# Substitutions in an antibody Fv modelled against a bacterial thioesterase domain

The target is a bacterial thioesterase domain-containing protein: MTLTPKERAARAAQAMWSPDRASQWLGMELAEVDEGAATLRLTVEPHHCNGHGMCHGGITFALADSAFAFACNSRNAATVAQQNNITYVAPAREGDTLTARAQERALNGRSGAYDVQVPTRPVP

The starting binder is an antibody Fv: VH: QVQLVQSGAEVKKPGASVKVSCKASGYLIMFQRLHWVRQAPGQGLEWMGRIFIWGDDDKYAPRLQDRVTMTRDTSTSTVYMELSSLRSEDTAVYYCARLQPWDPDYWGQGTTVTVSS VL: DVVMTQSPLSLPVTLGQPASISCKSSQSLVRSEGYSSLNWFQQRPGQSPRRLIYEASTRDSGVPDRFSGSGSGTDFTLKISRVEAEDVGVYYCMQQLGILLTFGQGTRLEIK

A model of the two together, with the target as the first chain:
């Protein structure tokens, strides 16, 4: 039985997720994956926060970076990013859930351009 | 299709332990956190805790943390909830569930645990 | 712990009439974008629970539009504009602020 593109992306994601101790340790969840796309989420806990009670910018970046990595890897073939655009939305605090959505914008052979957005809620 | 399939009903004596399983299948469910919720006869829902198949980010309700242990088997995509030192008030239906704020929820069929002499 | 308090606990309703269920939390459930982390669940007799509403007012897919949620912060309401026979069951609010989840006591809706 031939895997659909979505099933193939999910298998690639499982292979990438299993050794990804950083994403696991930070408490990320893989919400969605498709060819050239991935959505990860992180619910902000006290240990993610800076001294002002807001999610540390480094944590938000790590979430965006993981979303990009899963999107890039989703075709079960080596793909390298030529360009990433990351858009942050309002700062998050304890209890908020960050959603990072990475989407392939263009693909040229093994090189791709990706957009990553990290709103505090999923965008339709 | 996402499915959460739980182990069968159990009858236990006070002081014993019970271990309920929840096998997850379907799109991406195994990369998400699963929750355990119980419901005593004629009573409301009580959150017991959550577990992640792939990580060490287990959280337990403070009332139960001394008696509950949640474990996982990644090779079978199964999570377990074990409740020790059973009392009659632990008689309940035990559910596993995916409870995300904006993704569809999914619930197991429930496992009846009866604690009686 | 966030405590969720529902009222009424028992709600007899005539078919076709509206129903209203209140849920109050012991602390604000507001997220950084102004949405409240409050869910409503329905449990029909003999069935597992099913979520109807998340973020206080957003219906899940497949939930009839006669169900609506409102409120923000600490005070929330679930309304059924016209109760149907299939709406019999117990309704729970649940807070999902952060990691720990808490349910209200439940409201039993019955047709009188």
């Amino acid at each position: 039985m031939t895997l659909t593109p979505k099933e193939r992306a999910a298998r690639a994601a499982q292979a990438m997720w299993s050794p990804d101790r950083a994403s696991q340790w930070l408490g990320m969840e893989l919400a969605e994956v498709d060819e050239g796309a991935a959505t990860l989420r992180l619910t902000v806990e006290p240990h993610h926060c800076n001294g002002h009670g807001m999610c540390h910018g480094g944590i938000t970046f790590a979430l965006a970076d993981s979303a990009f990595a899963f999107a890039c890897n989703s075709r079960n073939a080596a793909t390298v990013a030529q360009q990433n655009n990351i858009t942050y939305v309002a700062p998050a605090r304890e209890g908020d859930t960050l959603t990072a959505r990475a989407q392939e914008r263009a693909l040229n052979g093994r090189s791709g351009a990706y957009d990553v957005q990290v709103p505090t809620r999923p965008v339709p | 299709q996402v499915q959460l399939v739980q182990s069968g009903a159990e009858v236990k004596k006070p002081g014993a332990s019970v271990k309920v399983s929840c096998k997850a299948s379907g799109y991406l469910i195994m990369f998400q956190r699963l929750h355990w919720v119980r419901q005593a006869p004629g009573q409301g829902l009580e959150w017991m805790g959550r577990i992640f198949i792939w990580g060490d980010d287990d959280k337990y309700a403070p009332r139960l943390q001394d008696r509950v242990t949640m474990t996982r088997d990644t090779s079978t995509s199964t999570v377990y909830m074990e409740l020790s030192s059973l009392r009659s008030e632990d008689t309940a239906v035990y559910y596993c569930a995916r409870l995300q704020p904006w993704d569809p929820d999914y619930w197991g069929q429930g496992t009846t645990v009866t604690v009686s002499s | 712990d966030v405590v969720m308090t529902q009222s009424p606990l028992s709600l007899p309703v005539t078919l076709g009439q509206p129903a209203s269920i209140s849920c109050k939390s012991s602390q604000s459930l507001v997220r950084s974008e102004g949405y409240s982390s409050l869910n409503w669940f329905q449990q029909r007799p003999g069935q597992s629970p099913r979520r109807l509403i998340y973020e206080a007012s957003t219906r899940d897919s497949g939930v009839p539009d006669r169900f609506s949620g409102s409120g923000s912060g600490t005070d929330f309401t679930l309304k059924i504009s016209r109760v149907e026979a299939e709406d019999v069951g117990v309704y729970y609010c649940m807070q999902q602020l952060g990691i720990l989840l808490t349910f209200g006591q439940g409201t039993r809706l019955e047709i009188k």

Binder residues carry H: or L: for the heavy or light chain, target residues have no prefix, and numbering runs sequentially along each chain. All structures and outcomes here come from computation, and none from measurement.

The site spans a helical surface around Gln14 and Trp17, a strand from Glu29 to Val33, and a polar patch including Arg41, Glu45, Asp96 and Arg121. Each mutant is made from and compared with the template, the best design so far, initially the starting Fv.

## 1. H:L28H + H:F31L + L:Y35V

What happens when CDR-H1 and CDR-L1 change together?

The mutant is predicted to bind far worse. In the template, H:Leu28 lies against Leu30, Glu32 and Val33, H:Phe31 against Gln14, Trp17 and Leu30, and L:Tyr35 hydrogen-bonds to Arg121. The mutant cannot be placed reliably on the target, so no single substitution can be blamed.

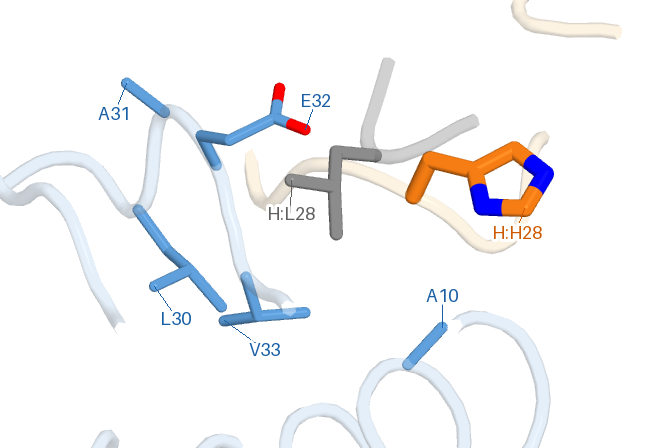
H:L28H is shown near Leu30, Glu32 and Val33, with the old side chain gray, the new one orange and target residues blue. Dashes in these pictures mark polar contacts in a single prediction; the text goes by what most predictions agree on, which may be fewer bonds.

## 2. H:F31Y

How does a hydroxyl on this CDR-H1 ring fare?

It is favored by the calculation and enters the template. H:Tyr31 keeps the packing against Gln14, Trp17 and Leu30 and the backbone hydrogen bond with Leu30. With its own contacts unchanged, the benefit may be indirect: among other shifts, H:Trp54 reaches Gln24 and L:Arg31 forms a salt bridge with Asp96.

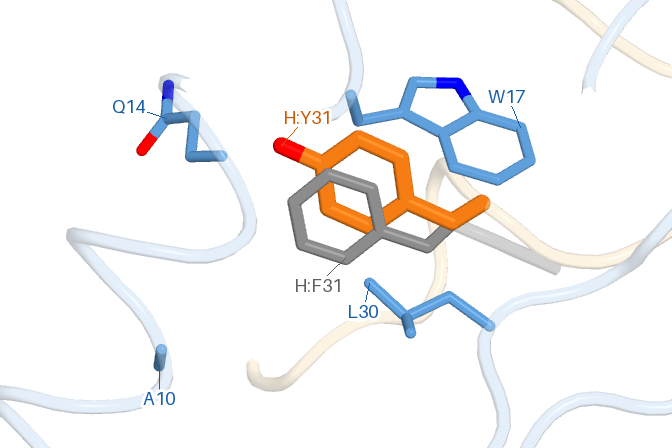
H:F31Y is shown with Gln14, Trp17 and Leu30.

## 3. H:W54M

What follows from trading this CDR-H2 tryptophan for methionine?

Predicted binding is about the same, and the template stays. Methionine gives up Gln24 but still covers Trp17 and Ser18, and its backbone hydrogen-bonds to Trp17. A long, flexible nonpolar side chain can apparently stand in for the ring.

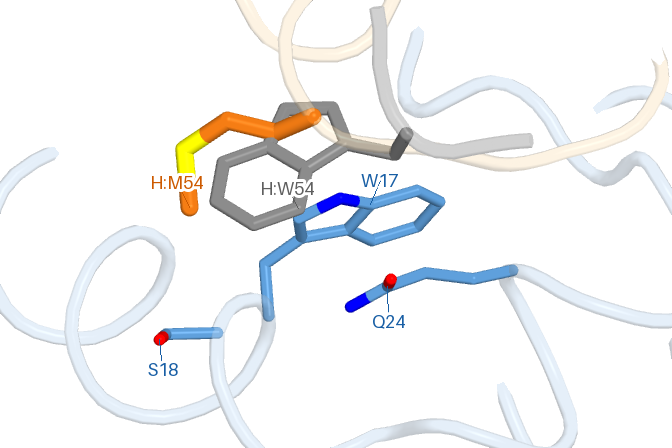
H:W54M appears beside Trp17, Ser18 and Gln24.

## 4. H:W54V + H:Q100N + L:R31Y

How does this combination across CDR-H2, CDR-H3 and CDR-L1 compare?

It is strongly disfavored by the calculation. It alters the packing partner of Trp17, the glutamine bonded to Glu29, and the arginine that engages Gly95 and Asp96. Shorter reach and lost charge could both matter, but the model offers no dependable complex to inspect.

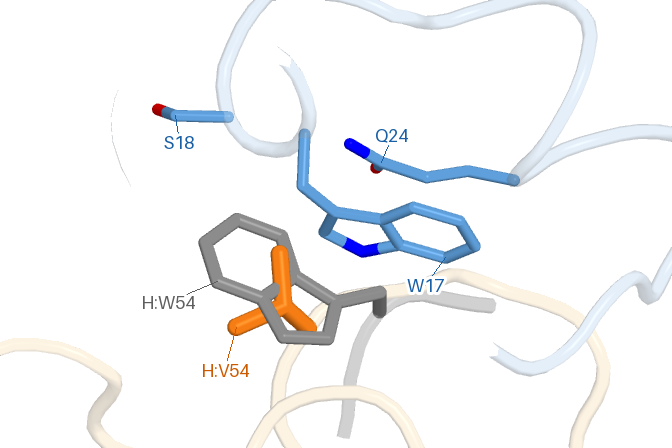
H:W54V is drawn with Trp17, Ser18 and Gln24.

## 5. H:P101V

What does valine do in place of the CDR-H3 proline?

It is predicted to strengthen binding and is carried forward. Proline makes no lasting contact, and valine only grazes Thr97, which hardly explains the result. Removing the proline ring may let the Fv settle differently, since H:Phe52 moves from Trp17 to Gly27 and Glu29, and H:Trp54 exchanges Gln24 for Gln14.

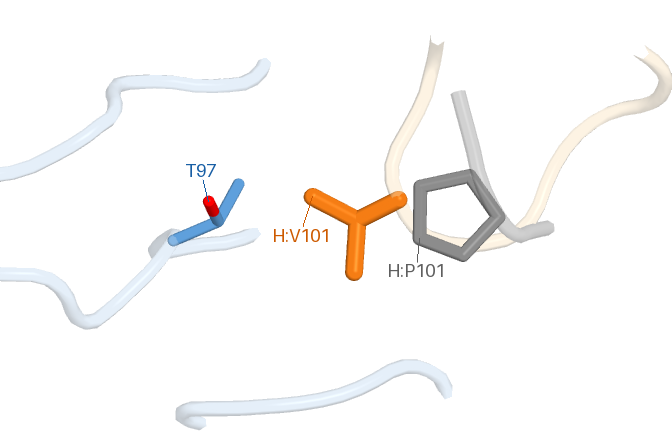
H:P101V is shown next to Thr97.

## 6. H:Y31L

How does leucine compare with tyrosine in CDR-H1?

By the score, it is far inferior. Leucine still touches Gln14, Trp17 and Leu30, but the backbone hydrogen bond with Leu30 disappears, as do nearby bonds to Glu29 and Val33. An aromatic ring probably holds the loop in register with the target strand, which may also bear on mutant 1.

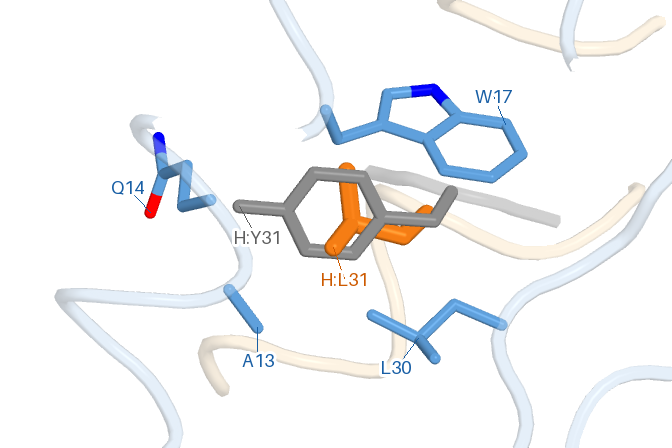
H:Y31L appears among Ala13, Gln14, Trp17 and Leu30.

## 7. H:K59E

Does reversing this CDR-H2 charge matter?

The calculation finds little difference, so lysine remains. Its salt bridge with Glu45 is lost, and glutamate finds no stable partner. The bridge seems to contribute little, as is common where water competes for charged groups.

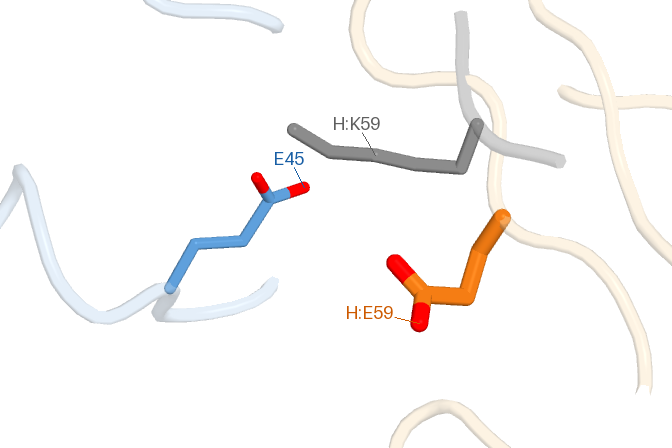
H:K59E is drawn with Glu45.

## 8. L:R31N

What is the effect of asparagine at this CDR-L1 position?

The mutant is less likely to bind, by the model. Arginine hydrogen-bonds to the Gly95 backbone, whereas asparagine merely brushes Asp96. The shorter side chain presumably cannot span the gap.

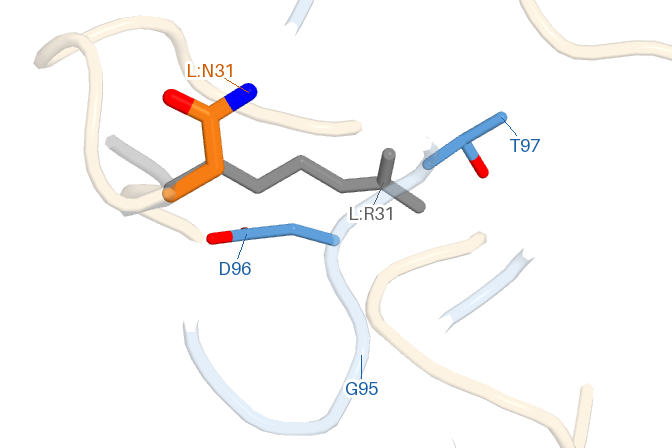
L:R31N is shown near Gly95, Asp96 and Thr97.

## 9. H:W54S + H:D105H + L:I99V

How do these substitutions in CDR-H2, CDR-H3 and CDR-L3 add up?

Together they are predicted to weaken binding. Serine only skims Trp17 and Gln24, where tryptophan covers Gln14, Trp17 and Ser18. Position H:105 has no persistent contact either way, while L:Val99 keeps Glu45 and adds Thr43. Lost packing at H:54 is the likeliest cause, though it is not isolated.

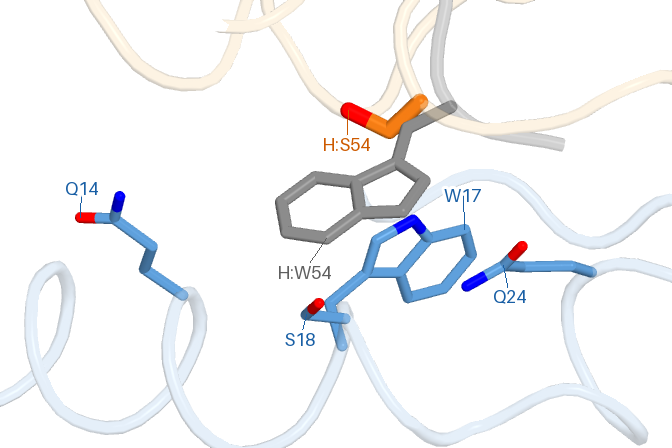
H:W54S appears with Gln14, Trp17, Ser18 and Gln24.

## 10. H:G55K

What comes of giving this CDR-H2 glycine a lysine side chain?

The result is inferior by the score. Glycine scarcely meets Gln24, while lysine rests on Trp25 and hydrogen-bonds to its backbone. However, neighboring H:Trp54 loses its Gln14 contact and its backbone bond to Trp17. The new contacts may come at the cost of a loop shape that glycine permits.

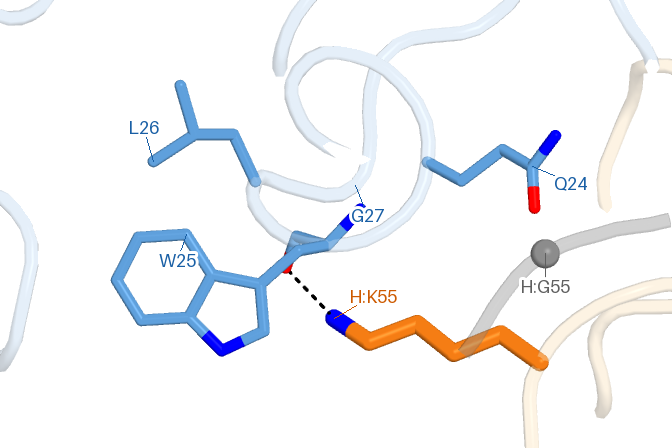
H:G55K is drawn beside Gln24, Trp25, Leu26 and Gly27.

## 11. L:E33L

How does a nonpolar residue fare in place of this CDR-L1 glutamate?

This mutant is predicted to bind worse. Leucine preserves the packing against Arg121 but cannot make glutamate's hydrogen bond to Thr120. That suggests this polar loop of the target needs an acceptor as well as bulk.

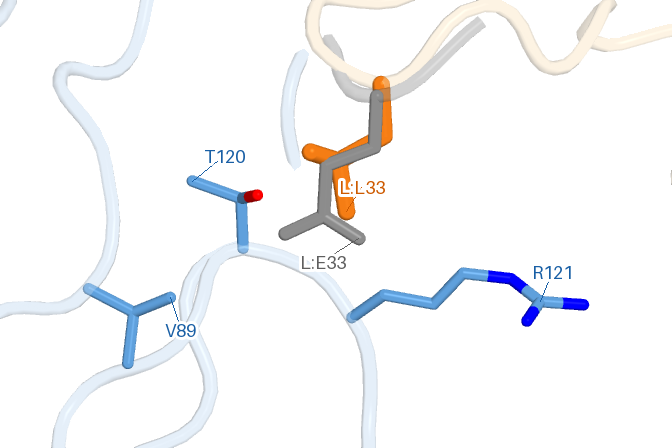
L:E33L is shown with Val89, Thr120 and Arg121.

## 12. H:W102L

What if leucine replaces the tryptophan in CDR-H3?

The calculation disfavors it. Tryptophan spreads across Arg41, Thr97, Arg121 and Pro122, and leucine retains only Arg41. The broad, flat indole appears to bridge target segments that a smaller aliphatic group cannot reach at once.

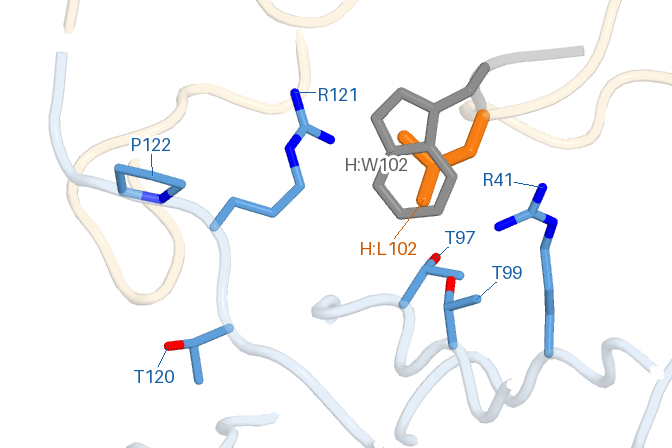
H:W102L appears among Arg41, Thr97, Arg121 and Pro122.

## 13. H:D103L

And what does leucine do one position further along?

It is predicted to weaken binding greatly. The aspartate's salt bridge with Arg41 gives way to packing against Ala31, and H:Trp102 loses Arg121. Unlike the pair in mutant 7, this charge pair seems to anchor the interface, perhaps by positioning the arginine on which H:Trp102 rests.

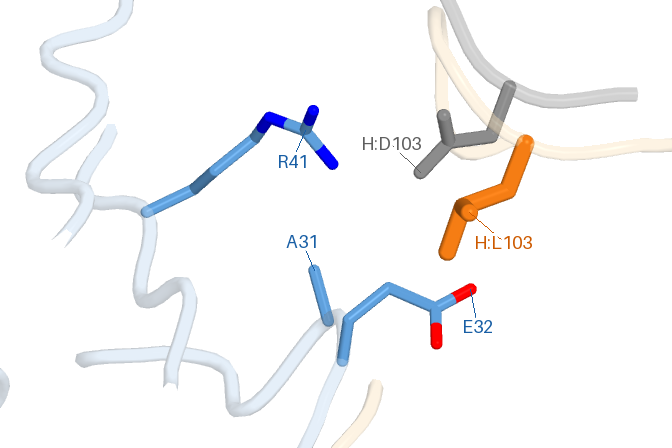
H:D103L is drawn with Ala31, Glu32 and Arg41.

## 14. L:R31P

How does proline compare with arginine in CDR-L1?

By the model, it makes the Fv less likely to bind. The hydrogen bond to the Gly95 backbone goes, leaving faint contact with Arg93 and Asp96. Asparagine loses the same bond, so the missing long donor is a simpler explanation than proline's rigidity.

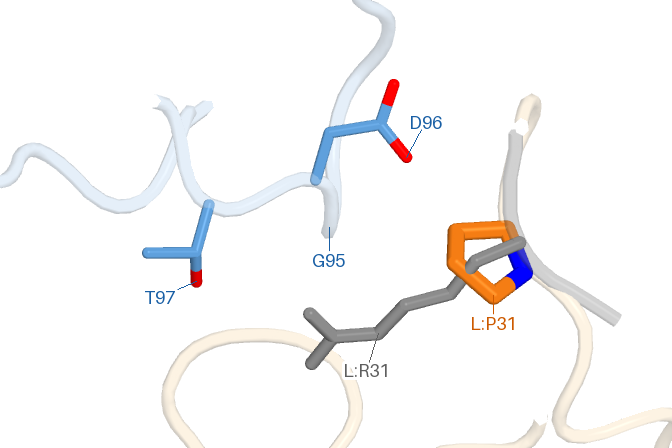
L:R31P is shown beside Gly95, Asp96 and Thr97.

## 15. H:R33A

What happens when this CDR-H1 arginine becomes alanine?

The mutant is superior by the score and becomes the template. Alanine keeps the backbone hydrogen bond to Glu29 but gives up the salt bridge and packing there, along with a bond to the Gly27 backbone. Elsewhere, L:Ile99 gains Thr43. These contacts do not account for the gain; possibly arginine costs more in crowding or desolvation than it returns.

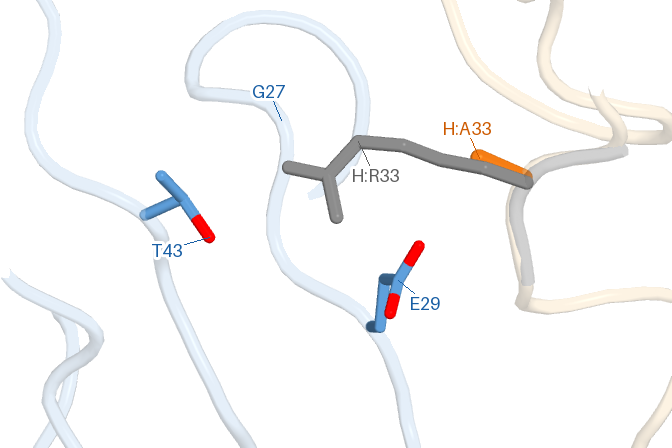
H:R33A appears near Gly27, Glu29 and Thr43.

## 16. H:Y27W + H:L28W + H:D105H

What do adjacent tryptophans in CDR-H1 do alongside a histidine in CDR-H3?

The combination is predicted to bind better, and all three substitutions are kept. H:Trp27 lies against Lys6 and Ala10, giving up tyrosine's hydrogen bonds to Lys6, Glu32 and Val33. H:Trp28 leaves Leu30, retains Ala31 through Val33, and adds Ala9 and Ala10. Position H:105 still has no steady partner, while H:Tyr31 and H:Trp102 gain hydrogen bonds to the backbones of Gln14 and Thr97, respectively. Large rings covering the helix's small alanines plausibly help, but the individual contributions are unresolved.

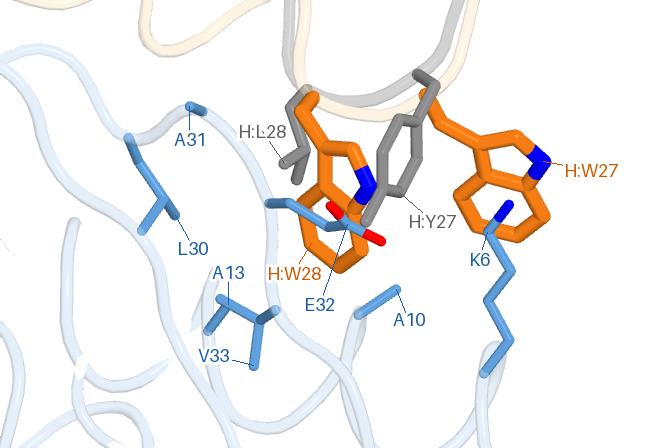
H:Y27W + H:L28W are drawn with Lys6, Ala10 and Leu30 through Val33.

## The resulting design

The best design overall carries H:Y27W + H:L28W + H:F31Y + H:R33A + H:P101V + H:D105H and is predicted to bind far better than the start: VH: QVQLVQSGAEVKKPGASVKVSCKASGWWIMYQALHWVRQAPGQGLEWMGRIFIWGDDDKYAPRLQDRVTMTRDTSTSTVYMELSSLRSEDTAVYYCARLQVWDPHYWGQGTTVTVSS VL: DVVMTQSPLSLPVTLGQPASISCKSSQSLVRSEGYSSLNWFQQRPGQSPRRLIYEASTRDSGVPDRFSGSGSGTDFTLKISRVEAEDVGVYYCMQQLGILLTFGQGTRLEIK

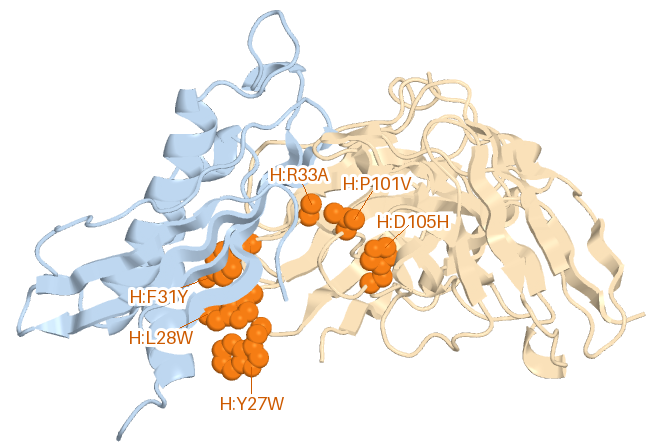
The whole final complex shows the target in pale blue, the binder in pale orange and side chains that differ from the start as orange spheres.

## What this target wants from a binder

The predictions favor an aromatic CDR-H1 covering the helix and hydrogen-bonding to the strand at Glu29 and Leu30. Tyrosine is preferred to phenylalanine at H:31, and alanine to arginine at H:33. Tryptophans at H:27 and H:28 are supported only as a set with H:His105. Against Trp17, H:54 suits a large nonpolar residue, either tryptophan or methionine.

On the polar patch, the model favors H:Val101, a broad ring at H:102, and an acid at H:103 to pair with Arg41. It also prefers an acceptor at L:33 for Thr120 and a long donor at L:31, whose backbone partner is Thr120 in the final complex and Gly95 earlier. The charge at H:59 matters little.

The predictions argue most strongly against leucine at H:31 or H:103, and also against leucine at H:102 or L:33, shortening L:Arg31, and replacing H:Gly55 with lysine.